User: What is the target, and where does the binder sit?

Model: It is a Rickettsia protein of the TfoX/Sxy family, possibly just one domain. The binder, a nanobody, sits against a mostly helical surface mixing aromatic, aliphatic and charged side chains. The structures and effects described here are unverified predictions from a structural model, not measurements.

User: Here are the sequences, each numbered sequentially rather than by an antibody scheme.

Target: MFGGYGIYKGGVMIGIIKSNELYFKSDLSTYEYFQSFGSEPFVYQSKGKLVTLSYWKVLSEIMEDQELLGKWFKLALNAAINSQKKK

Starting nanobody: QVQLVESGGGLVQAGGSLRLSCAASGSISSFHLLGWYRQAPGKQRELVAVILNGPSTRYADSVEGRSTISSDNAKNTVYLQLSSLKPEDTAVYYCNARAIEDGGPPRVLNYWGQGTQVTVSS

Taking the best design so far as the reference, what do the nanobody replacements R58V and D102W do?

Model: This variant is predicted to bind worse, and has no reliable pose. In CDR2, Arg58 hydrogen-bonds to the target's Phe37 backbone and pairs with its Glu61; in CDR3, Asp102 pairs with target Lys74. Both salt bridges become impossible, but neither replacement can be blamed alone.

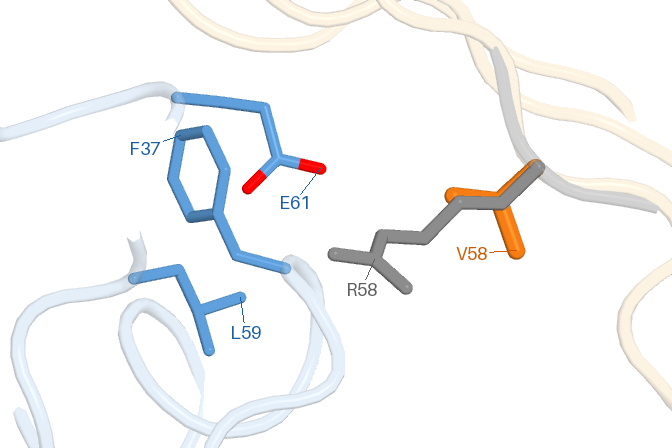
R58V overlaid on the reference pose near Phe37, Leu59 and Glu61, with the old side chain gray, the new orange and target residues blue. Dashes in these pictures mark polar contacts in a single prediction; only those that persist from model to model count as bonds in the text.

User: What about L52K in CDR2?

Model: It is expected to hurt. Leu52 rests against target Phe37, and the model cannot confidently place the lysine variant, leaving the cause unclear.

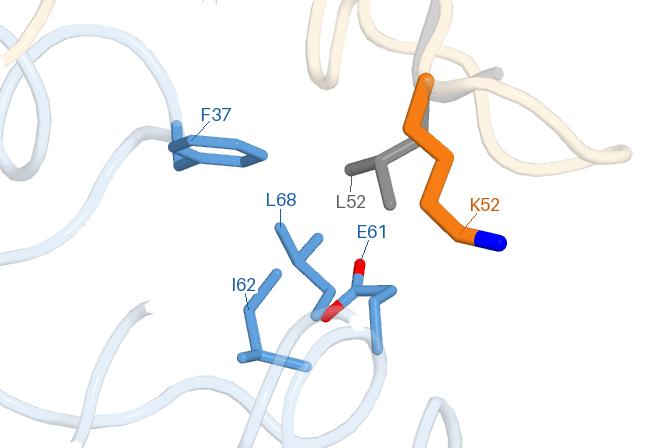
L52K overlaid on the reference pose near target Phe37, Glu61, Ile62 and Leu68.

User: And P105N in CDR3?

Model: Predicted binding is about the same. Pro105 has no consistent contact, and asparagine only grazes target Asn78, although the binder's Pro106 gains a backbone hydrogen bond to that residue. The reference stays.

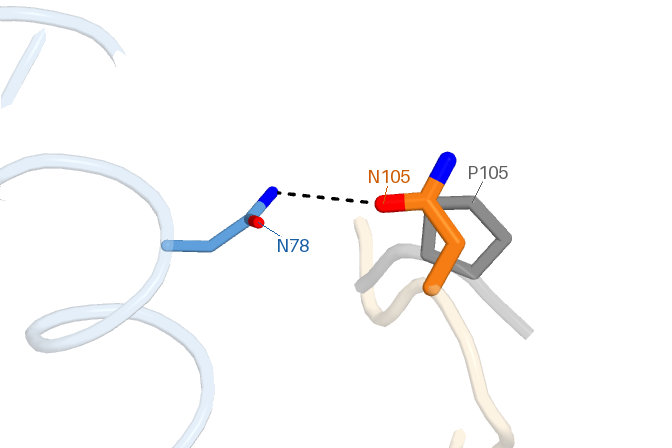
P105N beside target Asn78.

User: How do L33V and I100V fare together?

Model: The variant is expected to be a weaker binder, with an uncertain pose. Leu33 in CDR1 contacts target Ser36 and Phe37, while Ile100 in CDR3 nestles among target Tyr33, Lys71, Trp72 and Leu75. Shortening either could loosen the packing.

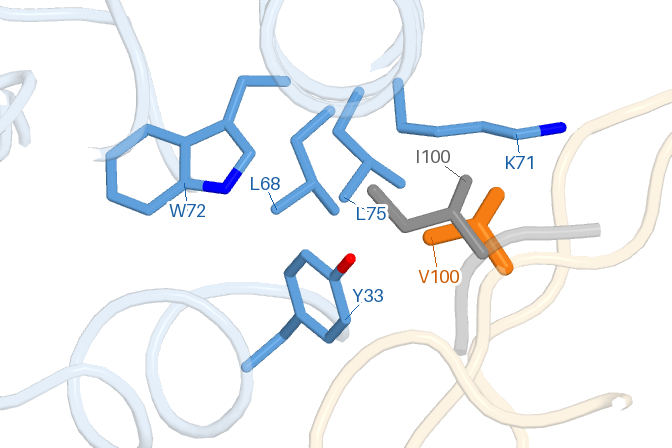
I100V with target Tyr33, Leu68, Lys71, Trp72 and Leu75.

User: What does S56R do in CDR2?

Model: It is predicted to bind better and becomes the reference. Serine's hydrogen bond to target Glu61 disappears, but arginine still lies against that residue. A positive charge near the carboxylate plausibly helps, though no salt bridge appears here.

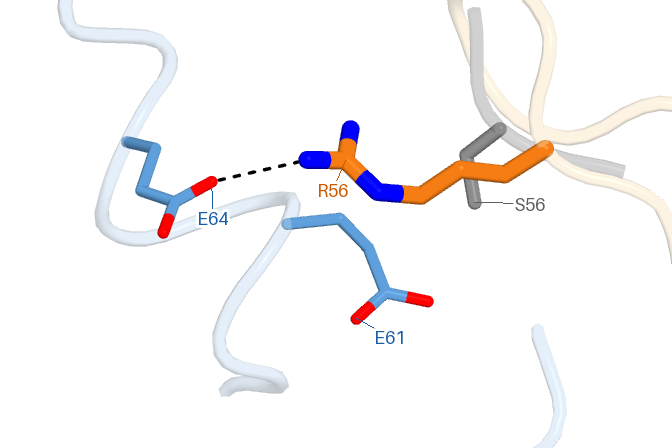
S56R near target Glu61 and Glu64.

User: And L52K on this reference?

Model: This is expected to be a much stronger binder, and is carried forward. Lysine keeps leucine's contact with target Phe37, while adding a hydrogen bond to its backbone and a salt bridge to target Glu61. The binder's Arg98 loses a hydrogen bond to the target's Glu32 backbone. The same replacement was unfavorable alongside Ser56, so its benefit apparently depends on Arg56.

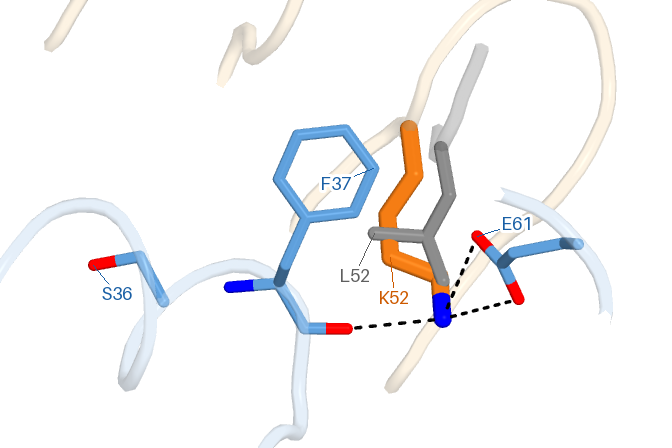
L52K with target Ser36, Phe37 and Glu61.

User: What about P106G with R107Y in CDR3?

Model: The variant is far less likely to bind, by the model, which finds no dependable placement. Pro106 lies against target Lys74, Leu75 and Asn78, whereas Arg107 only brushes Leu75. Glycine may sacrifice packing and loop rigidity, but tyrosine could also contribute.

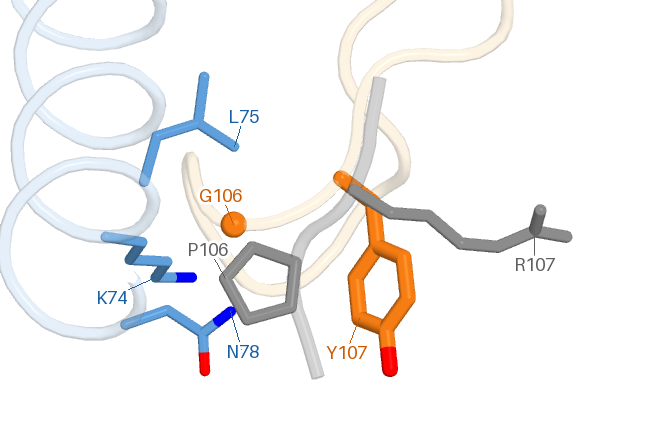
P106G and R107Y overlaid on the reference pose near target Lys74, Leu75 and Asn78.

User: And R98T with I100K, also in CDR3?

Model: They are expected to hurt badly, and the pose becomes uncertain. Both original residues touch target Tyr33, and Ile100 also meets target Lys71 and Leu75. Lysine would bring a positive charge into a largely nonpolar patch beside another lysine, a plausible but unisolated cause.

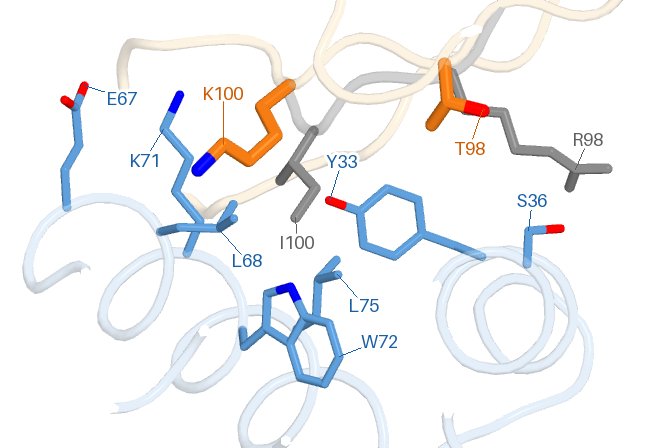
I100K and R98T overlaid on the reference pose near target Tyr33, Lys71, Trp72 and Leu75.

User: What happens with G104Y in the same loop?

Model: It is predicted to bind far worse, with no trustworthy pose. Gly104 has no regular target contact, so lost contacts cannot explain this. The loop may need glycine's backbone freedom or lack room for a ring.

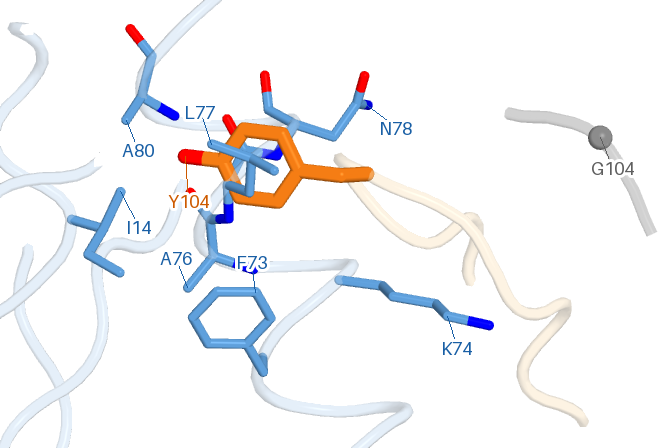
G104Y overlaid on the reference pose near target Lys74, Leu77 and Asn78.

User: And H32V in CDR1?

Model: A much weaker binder is expected, and no clear pose emerges. His32 hydrogen-bonds to target Tyr33 and packs against it and target Leu68. Valine offers neither a ring nor a polar group, and either could matter.

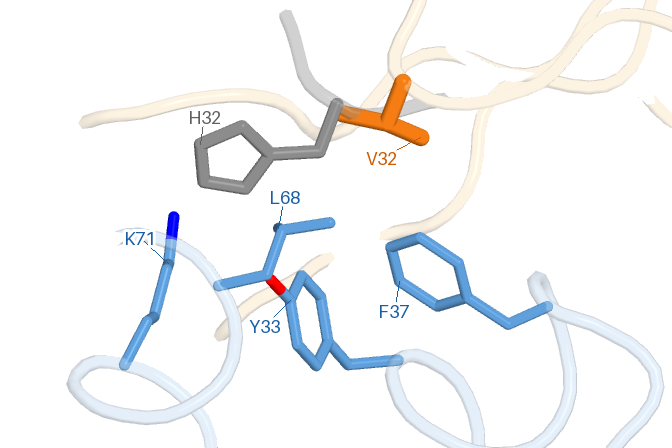
H32V with target Tyr33, Phe37, Leu68 and Lys71.

User: How about N53S with R58N in CDR2?

Model: By the model, this variant is much less likely to bind, and its position is unresolved. Asn53 touches target Phe37 and Leu68 and hydrogen-bonds to target Asp65. Arg58 now bonds to the target backbone at Gln35 and Ser36 and contacts its Gly38. Either shorter side chain might fail to reach its partners.

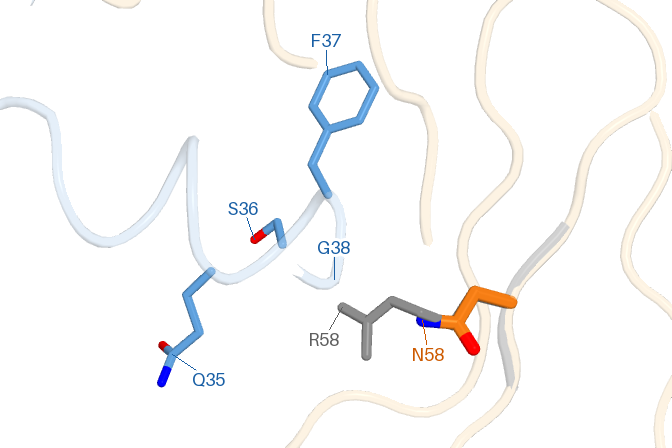
R58N overlaid on the reference pose near target Gln35, Ser36, Phe37 and Gly38.

User: What does L33V do alone?

Model: It is expected to hurt greatly. Valine still touches target Ser36 and Phe37 but loses leucine's contact with target Tyr33. Hydrogen bonds from binder Tyr37 to target Ser36 and binder Asn53 to target Asp65 also vanish, and contact with target Lys71 passes from binder Asp102 to His32. Leucine's reach seems to seat the wider interface.

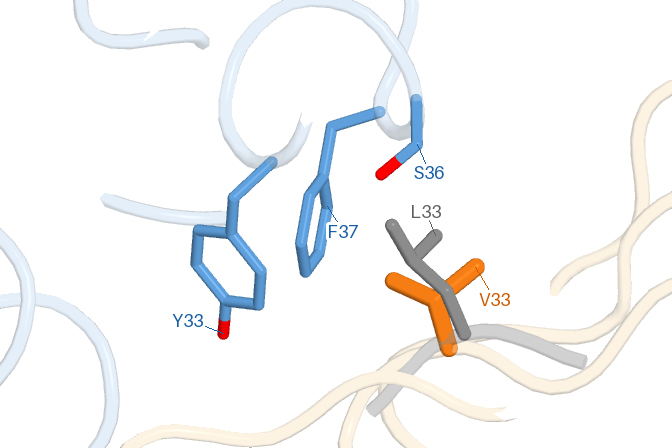
L33V with target Tyr33, Ser36 and Phe37.

User: And R98N with N110S in CDR3?

Model: The variant is predicted to bind better and becomes the reference. Asn98 touches target Tyr33 as arginine did, position 110 has no stable contact either way, and binder Asn53 loses contact with target Leu68. These contacts do not explain the gain, and neither replacement can take sole credit.

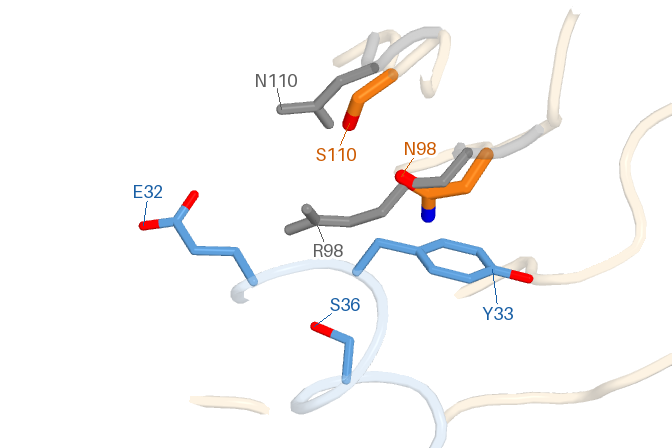
R98N and N110S with target Glu32, Tyr33 and Ser36.

User: What about P106K?

Model: It is expected to be a far weaker binder, with no settled pose. Pro106 rests on target Lys74 and Asn78. Lysine might repel Lys74, but losing proline's compact, rigid ring would also fit the earlier glycine variant.

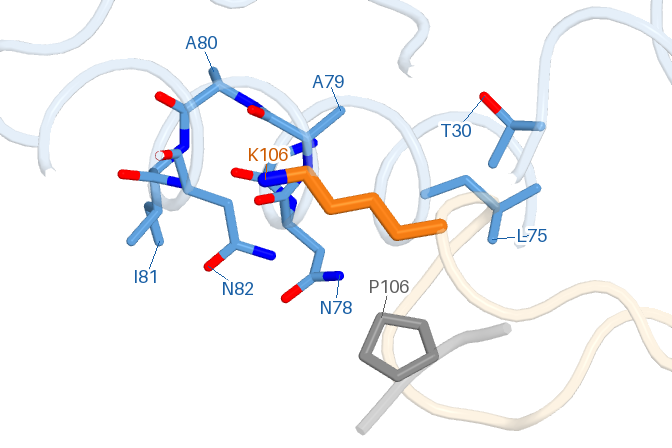
P106K overlaid on the reference pose near target Leu75, Leu77, Asn78 and Asn82.

User: And K52L?

Model: It is predicted to bind much worse. Leucine touches target Phe37, Glu61 and Ile62 but cannot make lysine's hydrogen bond or salt bridge. Binder Arg58 leaves target Ser36 and Gly38 to pair with Glu61, and contact with Ser36 shifts from binder Leu33 to Tyr37. Apparently this rearrangement cannot make up for the missing amine.

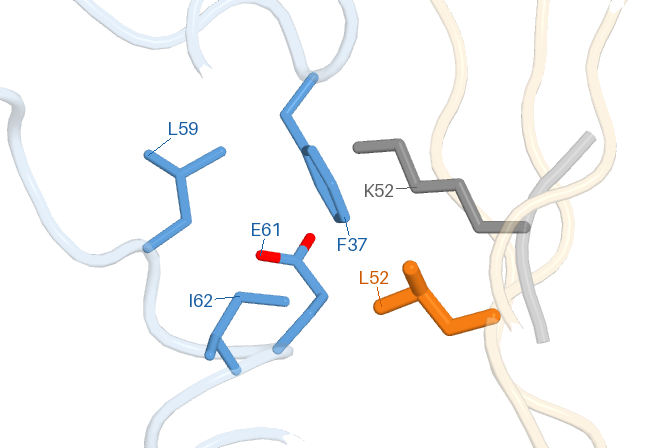
K52L with target Phe37, Leu59, Glu61 and Ile62.

User: What does R56P do?

Model: The variant is far less likely to bind, by the model. In this reference Arg56 both packs against target Glu61 and forms a salt bridge with it, while proline scarcely reaches it. The lost charge probably matters, and proline may also strain CDR2.

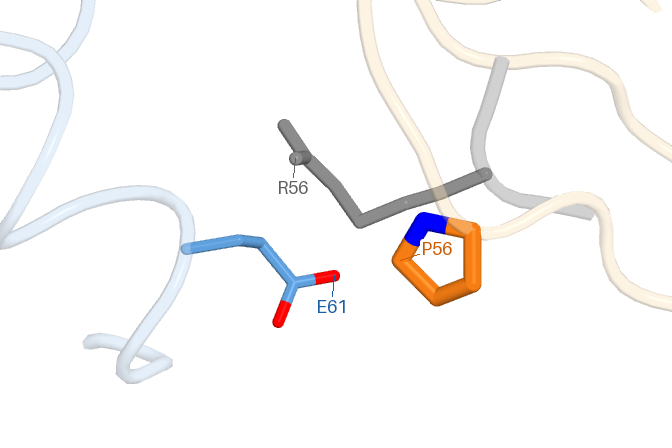
R56P beside target Glu61.

User: Which design is best overall?

Model: The one carrying L52K, S56R, R98N and N110S. It has a confidently modelled interface and is predicted to bind far better than the start.

Final nanobody: QVQLVESGGGLVQAGGSLRLSCAASGSISSFHLLGWYRQAPGKQRELVAVIKNGPRTRYADSVEGRSTISSDNAKNTVYLQLSSLKPEDTAVYYCNANAIEDGGPPRVLSYWGQGTQVTVSS

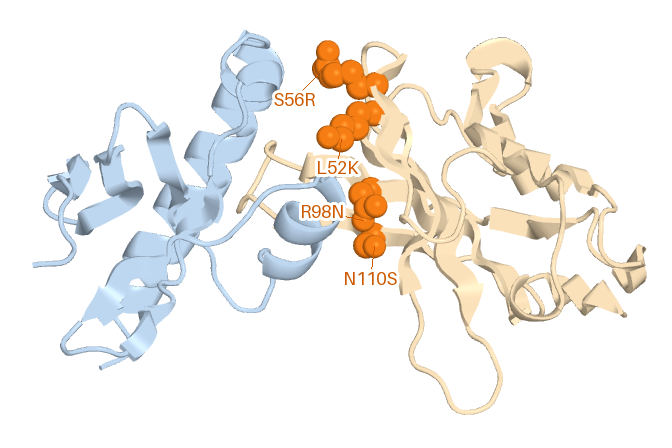
The final complex, with the target pale blue, the binder pale orange and side chains differing from the start as orange spheres.

User: What does this target want from a binder?

Model: The predictions favor long, positive side chains around target Glu61: binder Lys52 together with Arg56, with the lysine also bonding to the target's Phe37 backbone. Binder Arg58 reaches the neighboring backbone, though it was only replaced in pairs.

Around target Tyr33, they favor a polar ring at binder position 32 and a full-length leucine at 33. Binder Ile100 and Val108 add nonpolar packing against target Tyr33 and Leu75, and binder Asp102 complements target Lys74, although these roles rest on contacts rather than isolated replacements. Binder position 98 accepts asparagine, at least alongside Ser110, and 105 tolerates it too.

The predictions argue against shortening binder residues 32 or 33, removing either positive charge at 52 or 56, adding bulk at Gly104, or giving up Pro106, which rests on target Lys74 and Asn78.